# A Two-Helix Minibinder Against a Rhizobiaceae Glycosyl Transferase

The target is a glycosyl transferase from Rhizobiaceae, or possibly one domain of it.

Target sequence: MLTVILQNRDAEAGLAYTLAGLVPGAVEGLVSDVMVLDQGSRDQSRAVADAAGARFLEVWTLQQALAEARGSWVLFLEAGARPMGRWIEDVAEHMALRGGTARFTRSRLHRRNLLDRLLRRGSPLALGLLLPIATARAEARDETPEAFAARLSARRSLACELVPAGILKD

Its site is a mainly helical surface rich in small nonpolar side chains, bordered by loops and charged residues. The binder, an 80-residue miniprotein, meets it with two helices, their connecting loop and a tail.

Starting design: DDDDRDRDRDRLRRKRILIRFLERLIEIFEDLIRKHNFSEEELREIRESIEELEDLLDKLKDRGFSFPDNRGFWADPRDR

In silico complex, binder last:
């Protein structure tokens, strides 16, 4: 089972876009829970998360979030990002094969918002981060998901693509 | 068997909760379109998302559809 942890700030439209993309993963039994780690949003991000049944956390540490996660694996994404293609099968296979820490492949189809894409090229979470929960709990510090992802080496790339955050502007 | 009937009632309740959740998510997208001035490219992404949610709704309303006994993030908030 997979816990998805979303890093969010003032991204209500992007958050809705991500959550909608995760619904098939929950229906097919891959995604067990979604946690939104909020960084001080002033928009309707809480209302979006609440409507989708995601846990919205305004006061959090990464360690507390990982301790409360229900999955045996965790996927970190930025709000606004969206897994594409056969991502449910690809993630499930990676987990079953114990593939270790992985990231998605960058989406080729979503290049028209070039400025937002350029701003996200260097982001440590631009390709997400998938790893076993035990590894995440052992490595986590008092830091953001972005800072956490910057410290970890992914040994694998998933074949499925990730639409980067920032496709939808709030 | 009473246990089987309880499981069937619980599945139907979860299915209705999921249907309502998907309907609410579509409403959120429709509200976002009214609130924001999205580009043509952004509207295409939103419309694709709505279509995927509507396709799932059609599957859930089909008598033959079954899904895992999964409490995912669409579960009734009162059950949490």
């Amino acid at each position: 089972m997979l816990t998805v942890i979303l890093q969010n700030r003032d991204a209500e439209a992007g958050l809705a876009y991500t959550l909608a993309g995760l619904v098939p993963g929950a229906v097919e039994g891959l995604v067990s829970d979604v946690m939104v780690l909020d960084q001080g949003s002033r928009d309707q991000s809480r209302a979006v998360a609440d409507a989708a049944g995601a846990r919205f956390l305004e006061v959090w540490t990464l360690q507390q979030a990982l301790a409360e996660a229900r999955g045996s694996w965790v996927l970190f994404l930025e709000a606004g990002a969206r897994p594409m293609g056969r991502w449910i099968e690809d993630v499930a296979e990676h987990m079953a094969l114990r593939g270790g820490t992985a990231r998605f492949t960058r989406s080729r189809l979503h290049r028209r918002n070039l400025l937002d894409r350029l701003l996200r090229r260097g982001s440590p979470l631009a390709l997400g981060l998938l790893l076993p929960i035990a590894t995440a709990r052992a490595e986590a510090r008092d830091e953001t998901p972005e800072a956490f992802a910057a410290r970890l080496s992914a040994r694998r790339s998933l074949a499925c693509e990730l639409v980067p955050a920032g496709i939808l502007k709030d | 068997d009473d246990d089987d009937r309880d499981r069937d009632r619980d599945r139907l309740r979860r299915k209705r909760i999921l249907i309502r959740f998907l309907e609410r998510l579509i409403e959120i997208f429709e509200d976002l379109i009214r609130k924001h001035n999205f580009s043509e490219e952004e509207l295409r992404e939103i419309r694709e998302s709505i279509e995927e949610l509507e396709d799932l709704l059609d599957k859930l309303k089909d008598r033959g559809f079954s899904f895992p006994d999964n409490r995912g993030f669409w579960a009734d908030p009162r059950d949490r």

All structures and binding outcomes here are computer predictions, not measurements. Each variant carries one mutation and is compared with the reference, the best design so far, which is initially the starting design.

## 1. Leu32Phe

Leu32Phe, in the binder's first helix, is predicted to impair binding. Leucine rests against target Glu12 and Ala13, and phenylalanine extends its reach to Ala16 and Val48. However, the salt bridge from binder Lys35 to target Glu12 disappears, as do contacts with target Asp170 and Arg112. The larger ring may gain surface at its neighbors' expense, and leucine stays.

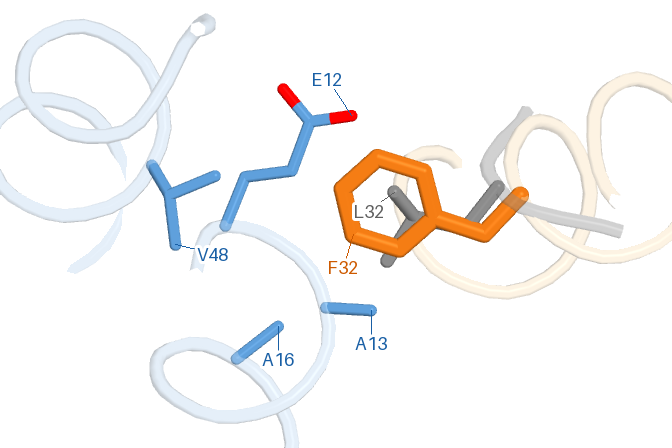
Leu32Phe beside target Glu12, Ala13, Ala16 and Val48, with the old side chain gray, the new one orange and target residues blue. The close-ups each come from a single predicted structure, whose polar contacts are dashed; only those that persist from model to model count as bonds in the text.

## 2. Ile46Arg

Ile46Arg, in the second helix, is expected to hurt badly. Isoleucine makes a hydrophobic contact with target Leu168, whereas the arginine variant cannot be placed reliably on the target. A long, charged side chain is probably a poor partner for that leucine. The reference is unchanged.

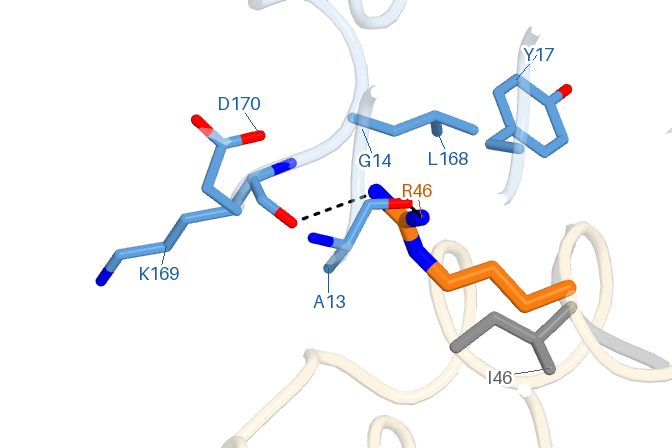
Ile46Arg near target Ala13, Tyr17 and Leu168.

## 3. Trp74Ala

In the binder's tail, Trp74Ala is predicted to improve binding. Tryptophan lies against target Ala26 and Val27, while alanine makes no lasting contact.

The binder also shifts. Its Phe21 trades target Val23 for Gly53, its Leu25 reaches Ala52, and its Leu56 meets Val23. Contacts from binder Phe73 to target Ala26 and from binder Glu41 to target Arg112 are lost. Removing the bulky indole may let the helices settle more favorably. This variant becomes the reference.

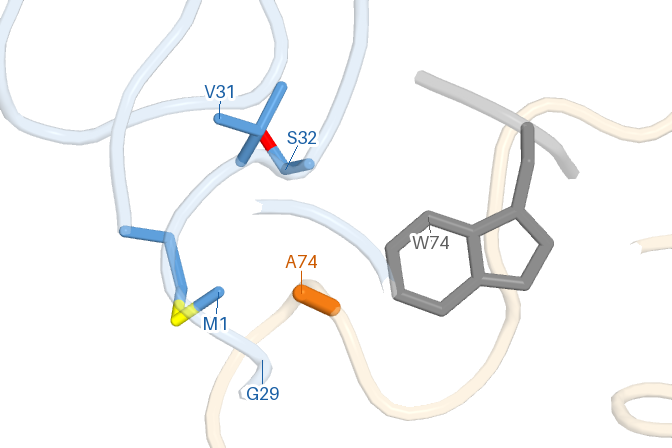
Trp74Ala near target Met1, Gly29, Val31 and Ser32, with the old binder laid onto the new pose.

## 4. Phe29Tyr

Phe29Tyr is predicted to destabilize the complex severely. From the first helix, phenylalanine covers target Ala16, Tyr17 and Ala20; with tyrosine, no dependable arrangement emerges. The ring seems to fit this largely nonpolar patch closely, and an added hydroxyl would need both room and a hydrogen-bond partner. Phenylalanine is kept.

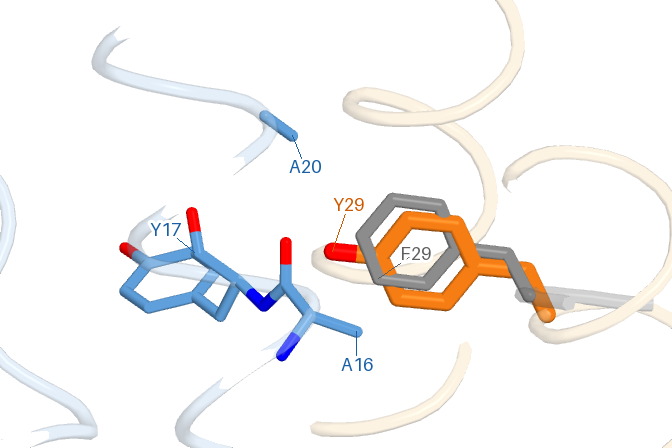
Phe29Tyr beside target Ala16, Tyr17 and Ala20.

## 5. Leu53Lys

Leu53Lys, in the second helix, is predicted to impair binding sharply. Leucine sits against target Ala20, and replacing it leaves the binder's position uncertain. Leucine probably fills a snug nonpolar space that suits neither the length nor the charge of lysine. The reference stands.

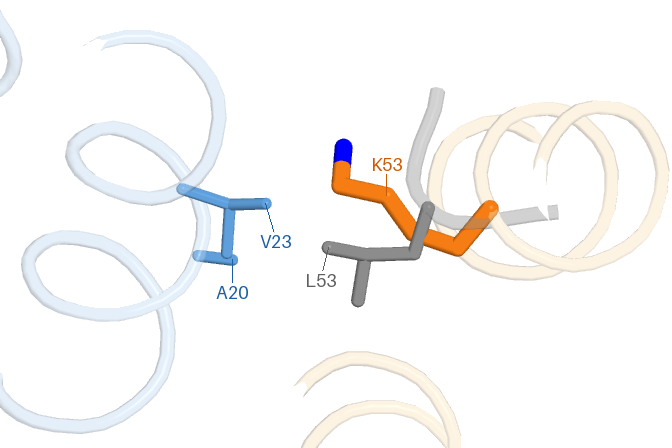
Leu53Lys near target Ala20 and Val23.

## 6. Arg24Val

Arg24Val, in the first helix, is expected to hurt considerably. Arginine touches target Ala51, as the hydrocarbon portion of a charged side chain can, and the valine variant yields no trustworthy complex. That contact alone does not explain so large a loss, though valine's shorter reach and lower helix propensity may contribute. Arginine remains.

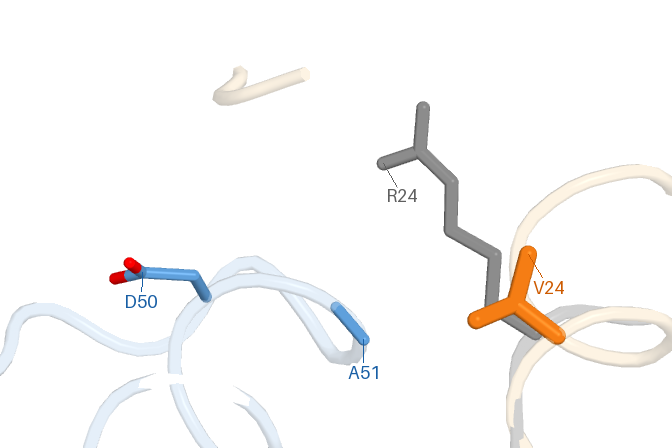
Arg24Val near target Asp50 and Ala51.

## 7. Glu42His

Glu42His is predicted to destabilize the complex greatly. This second-helix glutamate leans on target Leu168 and hydrogen-bonds to the backbone of Lys169. With histidine, the binder has no well-defined placement. A stiff imidazole presumably cannot reproduce both roles of the flexible glutamate, and the mutation is dropped.

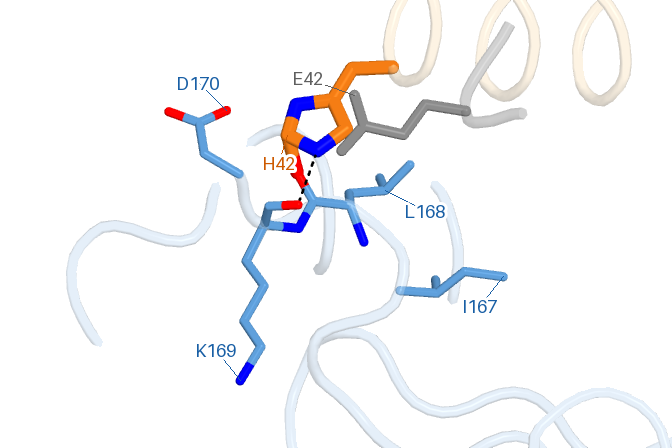
Glu42His beside target Ile167, Leu168, Lys169 and Asp170.

## 8. Ile28Tyr

Ile28Tyr, in the first helix, is expected to hurt substantially. Isoleucine nestles against target Val48 and Ala51, but how the tyrosine variant would sit is unresolved. Small side chains on a target helix allow a close approach, which a long phenolic group may obstruct. The reference keeps isoleucine.

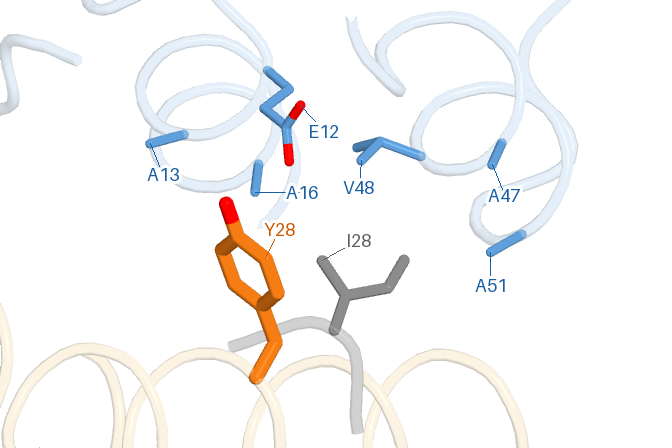
Ile28Tyr near target Ala16, Ala47, Val48 and Ala51.

## 9. Phe38Ile

In the loop joining the binder's helices, Phe38Ile is predicted to impair binding by a wide margin. Phenylalanine touches target Ala13, whereas isoleucine finds no persistent partner and the binder moves. Binder Leu25 exchanges target Ala52 for Ala16 and Ala20, binder Phe21 returns from Gly53 to Val23, and binder Leu32 loses Glu12.

The aromatic ring may brace this end of the binder in a way that a shorter, branched side chain cannot. Phenylalanine is retained.

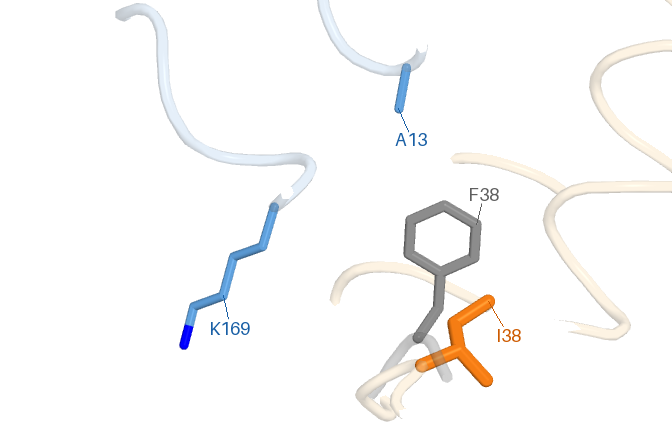
Phe38Ile near target Ala13 and Lys169.

## 10. Phe29Leu

Phe29Leu is predicted to destabilize the complex markedly. The ring that spans target Ala16, Tyr17 and Ala20 gives way to a smaller aliphatic group, and the binder can no longer be located with confidence. Together with the tyrosine variant, this suggests that the patch needs phenylalanine's particular size and flat shape, beyond hydrophobicity alone. The reference is unchanged.

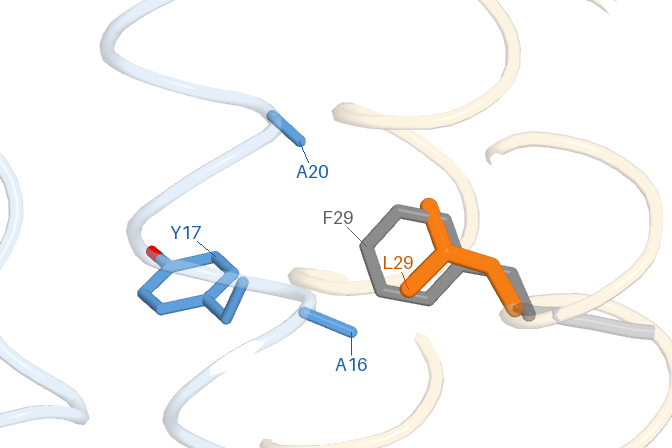
Phe29Leu beside target Ala16, Tyr17 and Ala20.

## 11. Leu56Pro

Leu56Pro, in the second helix, is expected to hurt. Leucine lies across target Val23 and Pro24, while proline only grazes Val23 and Val27. Binder Phe21 also moves from target Gly53 to Val23, and binder Leu25 loses Ala52. Proline has less reach and lacks the backbone hydrogen that a helix needs, so both packing and helix geometry probably suffer. Leucine stays.

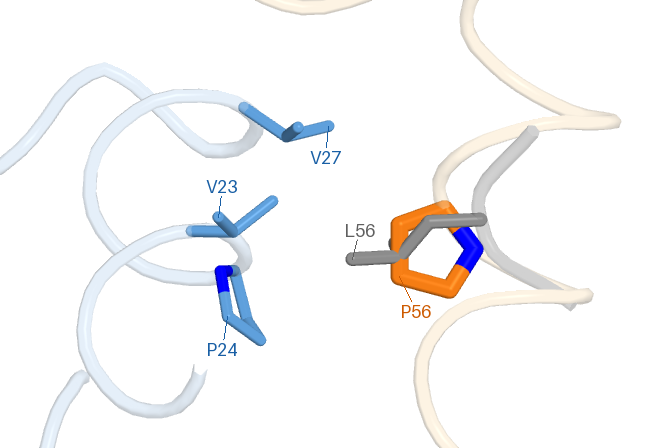
Leu56Pro beside target Val23, Pro24 and Val27.

## 12. Leu25Arg

Leu25Arg, in the first helix, is predicted to impair binding severely. Leucine bridges two target helices at Leu19 and Ala52. The variant docks differently, with arginine against target Ala13, Tyr17 and Leu168. The original nonpolar seat likely cannot accommodate a large charged group, so the new contacts appear to reflect displacement. The mutation is not adopted.

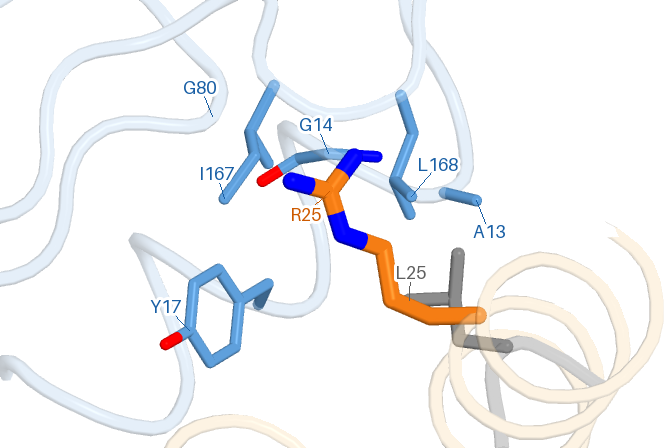
Leu25Arg near target Ala13, Tyr17, Ile167 and Leu168, with the old binder laid onto the new pose.

## 13. Leu53Phe

Leu53Phe is expected to hurt a great deal. Leucine's contact with target Ala20 gives way to a complex with no reliable geometry. Both phenylalanine and lysine fare poorly here, so charge cannot be the whole explanation. The space probably suits a compact, branched side chain, and leucine remains in the reference.

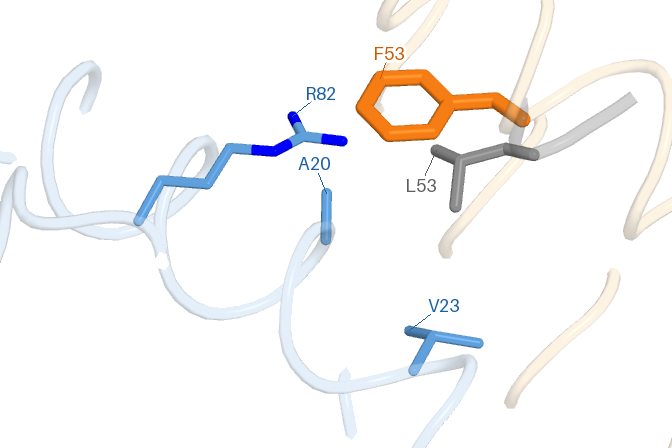
Leu53Phe near target Ala20, Val23 and Arg82.

## 14. Glu45Ile

Glu45Ile, in the second helix, is predicted to stabilize the complex. Glutamate hydrogen-bonds to target Tyr17 and His110 and touches Ile167. Isoleucine gives up those bonds but fits against Tyr17, Ile167 and Leu168. Farther along the interface, binder Leu25 gains target Ala20 and binder Leu60 gains Val27.

Among these hydrophobic neighbors, the hydrogen bonds may not repay the cost of stripping water from a carboxylate. This variant, which also carries Trp74Ala, becomes the reference.

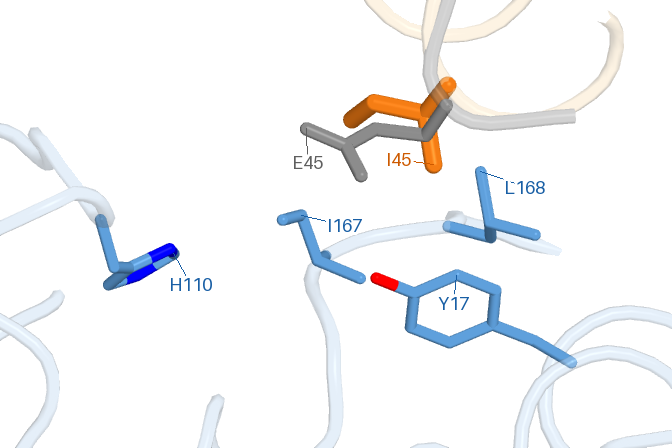
Glu45Ile beside target Tyr17, His110, Ile167 and Leu168.

## 15. Phe38Tyr

Phe38Tyr is predicted to leave binding essentially unchanged. Where phenylalanine rests on target Ala13, tyrosine brushes Ala13 and Lys169. Contacts from binder Ile28 to target Ala51 and from binder His36 to target Asp170 lapse, with little apparent cost. Given the isoleucine result, the aromatic ring seems to be what matters in this loop. The reference keeps phenylalanine.

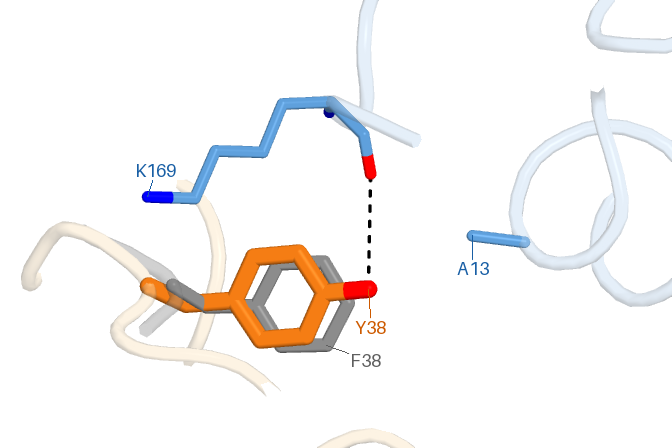
Phe38Tyr near target Ala13 and Lys169.

## The final design

The best design combines Trp74Ala and Glu45Ile. It is predicted to bind far better than the starting design, and its interface is modelled with confidence.

Final sequence: DDDDRDRDRDRLRRKRILIRFLERLIEIFEDLIRKHNFSEEELRIIRESIEELEDLLDKLKDRGFSFPDNRGFAADPRDR

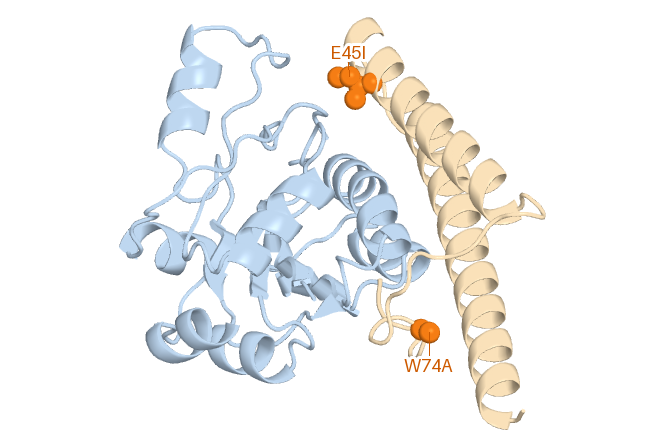
The whole final complex, with the target pale blue, the binder pale orange and the side chains that differ from the start as orange spheres.

## What this target wants from a binder

The predictions favor a closely fitted hydrophobic face. On the binder's first helix, that means Phe29 over target Ala16, Tyr17 and Ala20, with aliphatic Leu25, Ile28 and Leu32 alongside. On the second, it means Leu53 against target Ala20, Leu56 against Val23, Pro24 and Val27, and Ile45 and Ile46 at the patch around Leu168. The binder's loops appear to need an aromatic ring at position 38 and to do better with a small residue at 74.

Polar side chains complete the modelled interface. Binder Glu42, which bonds to the target's Lys169 backbone, and binder Arg24, beside target Ala51, both appear worth keeping. Binder Lys35, Glu52 and Lys59 form salt bridges with target Glu12, Arg82 and Glu28, respectively, though no variant tests them directly.

The predictions argue against charge at binder positions 25, 45, 46 and 53, aromatic bulk at 28, 32, 53 and 74, tyrosine or leucine at 29, and proline at 56. Overall, they favor side chains that match the local shape and polarity, even when that means giving up a contact or a hydrogen bond.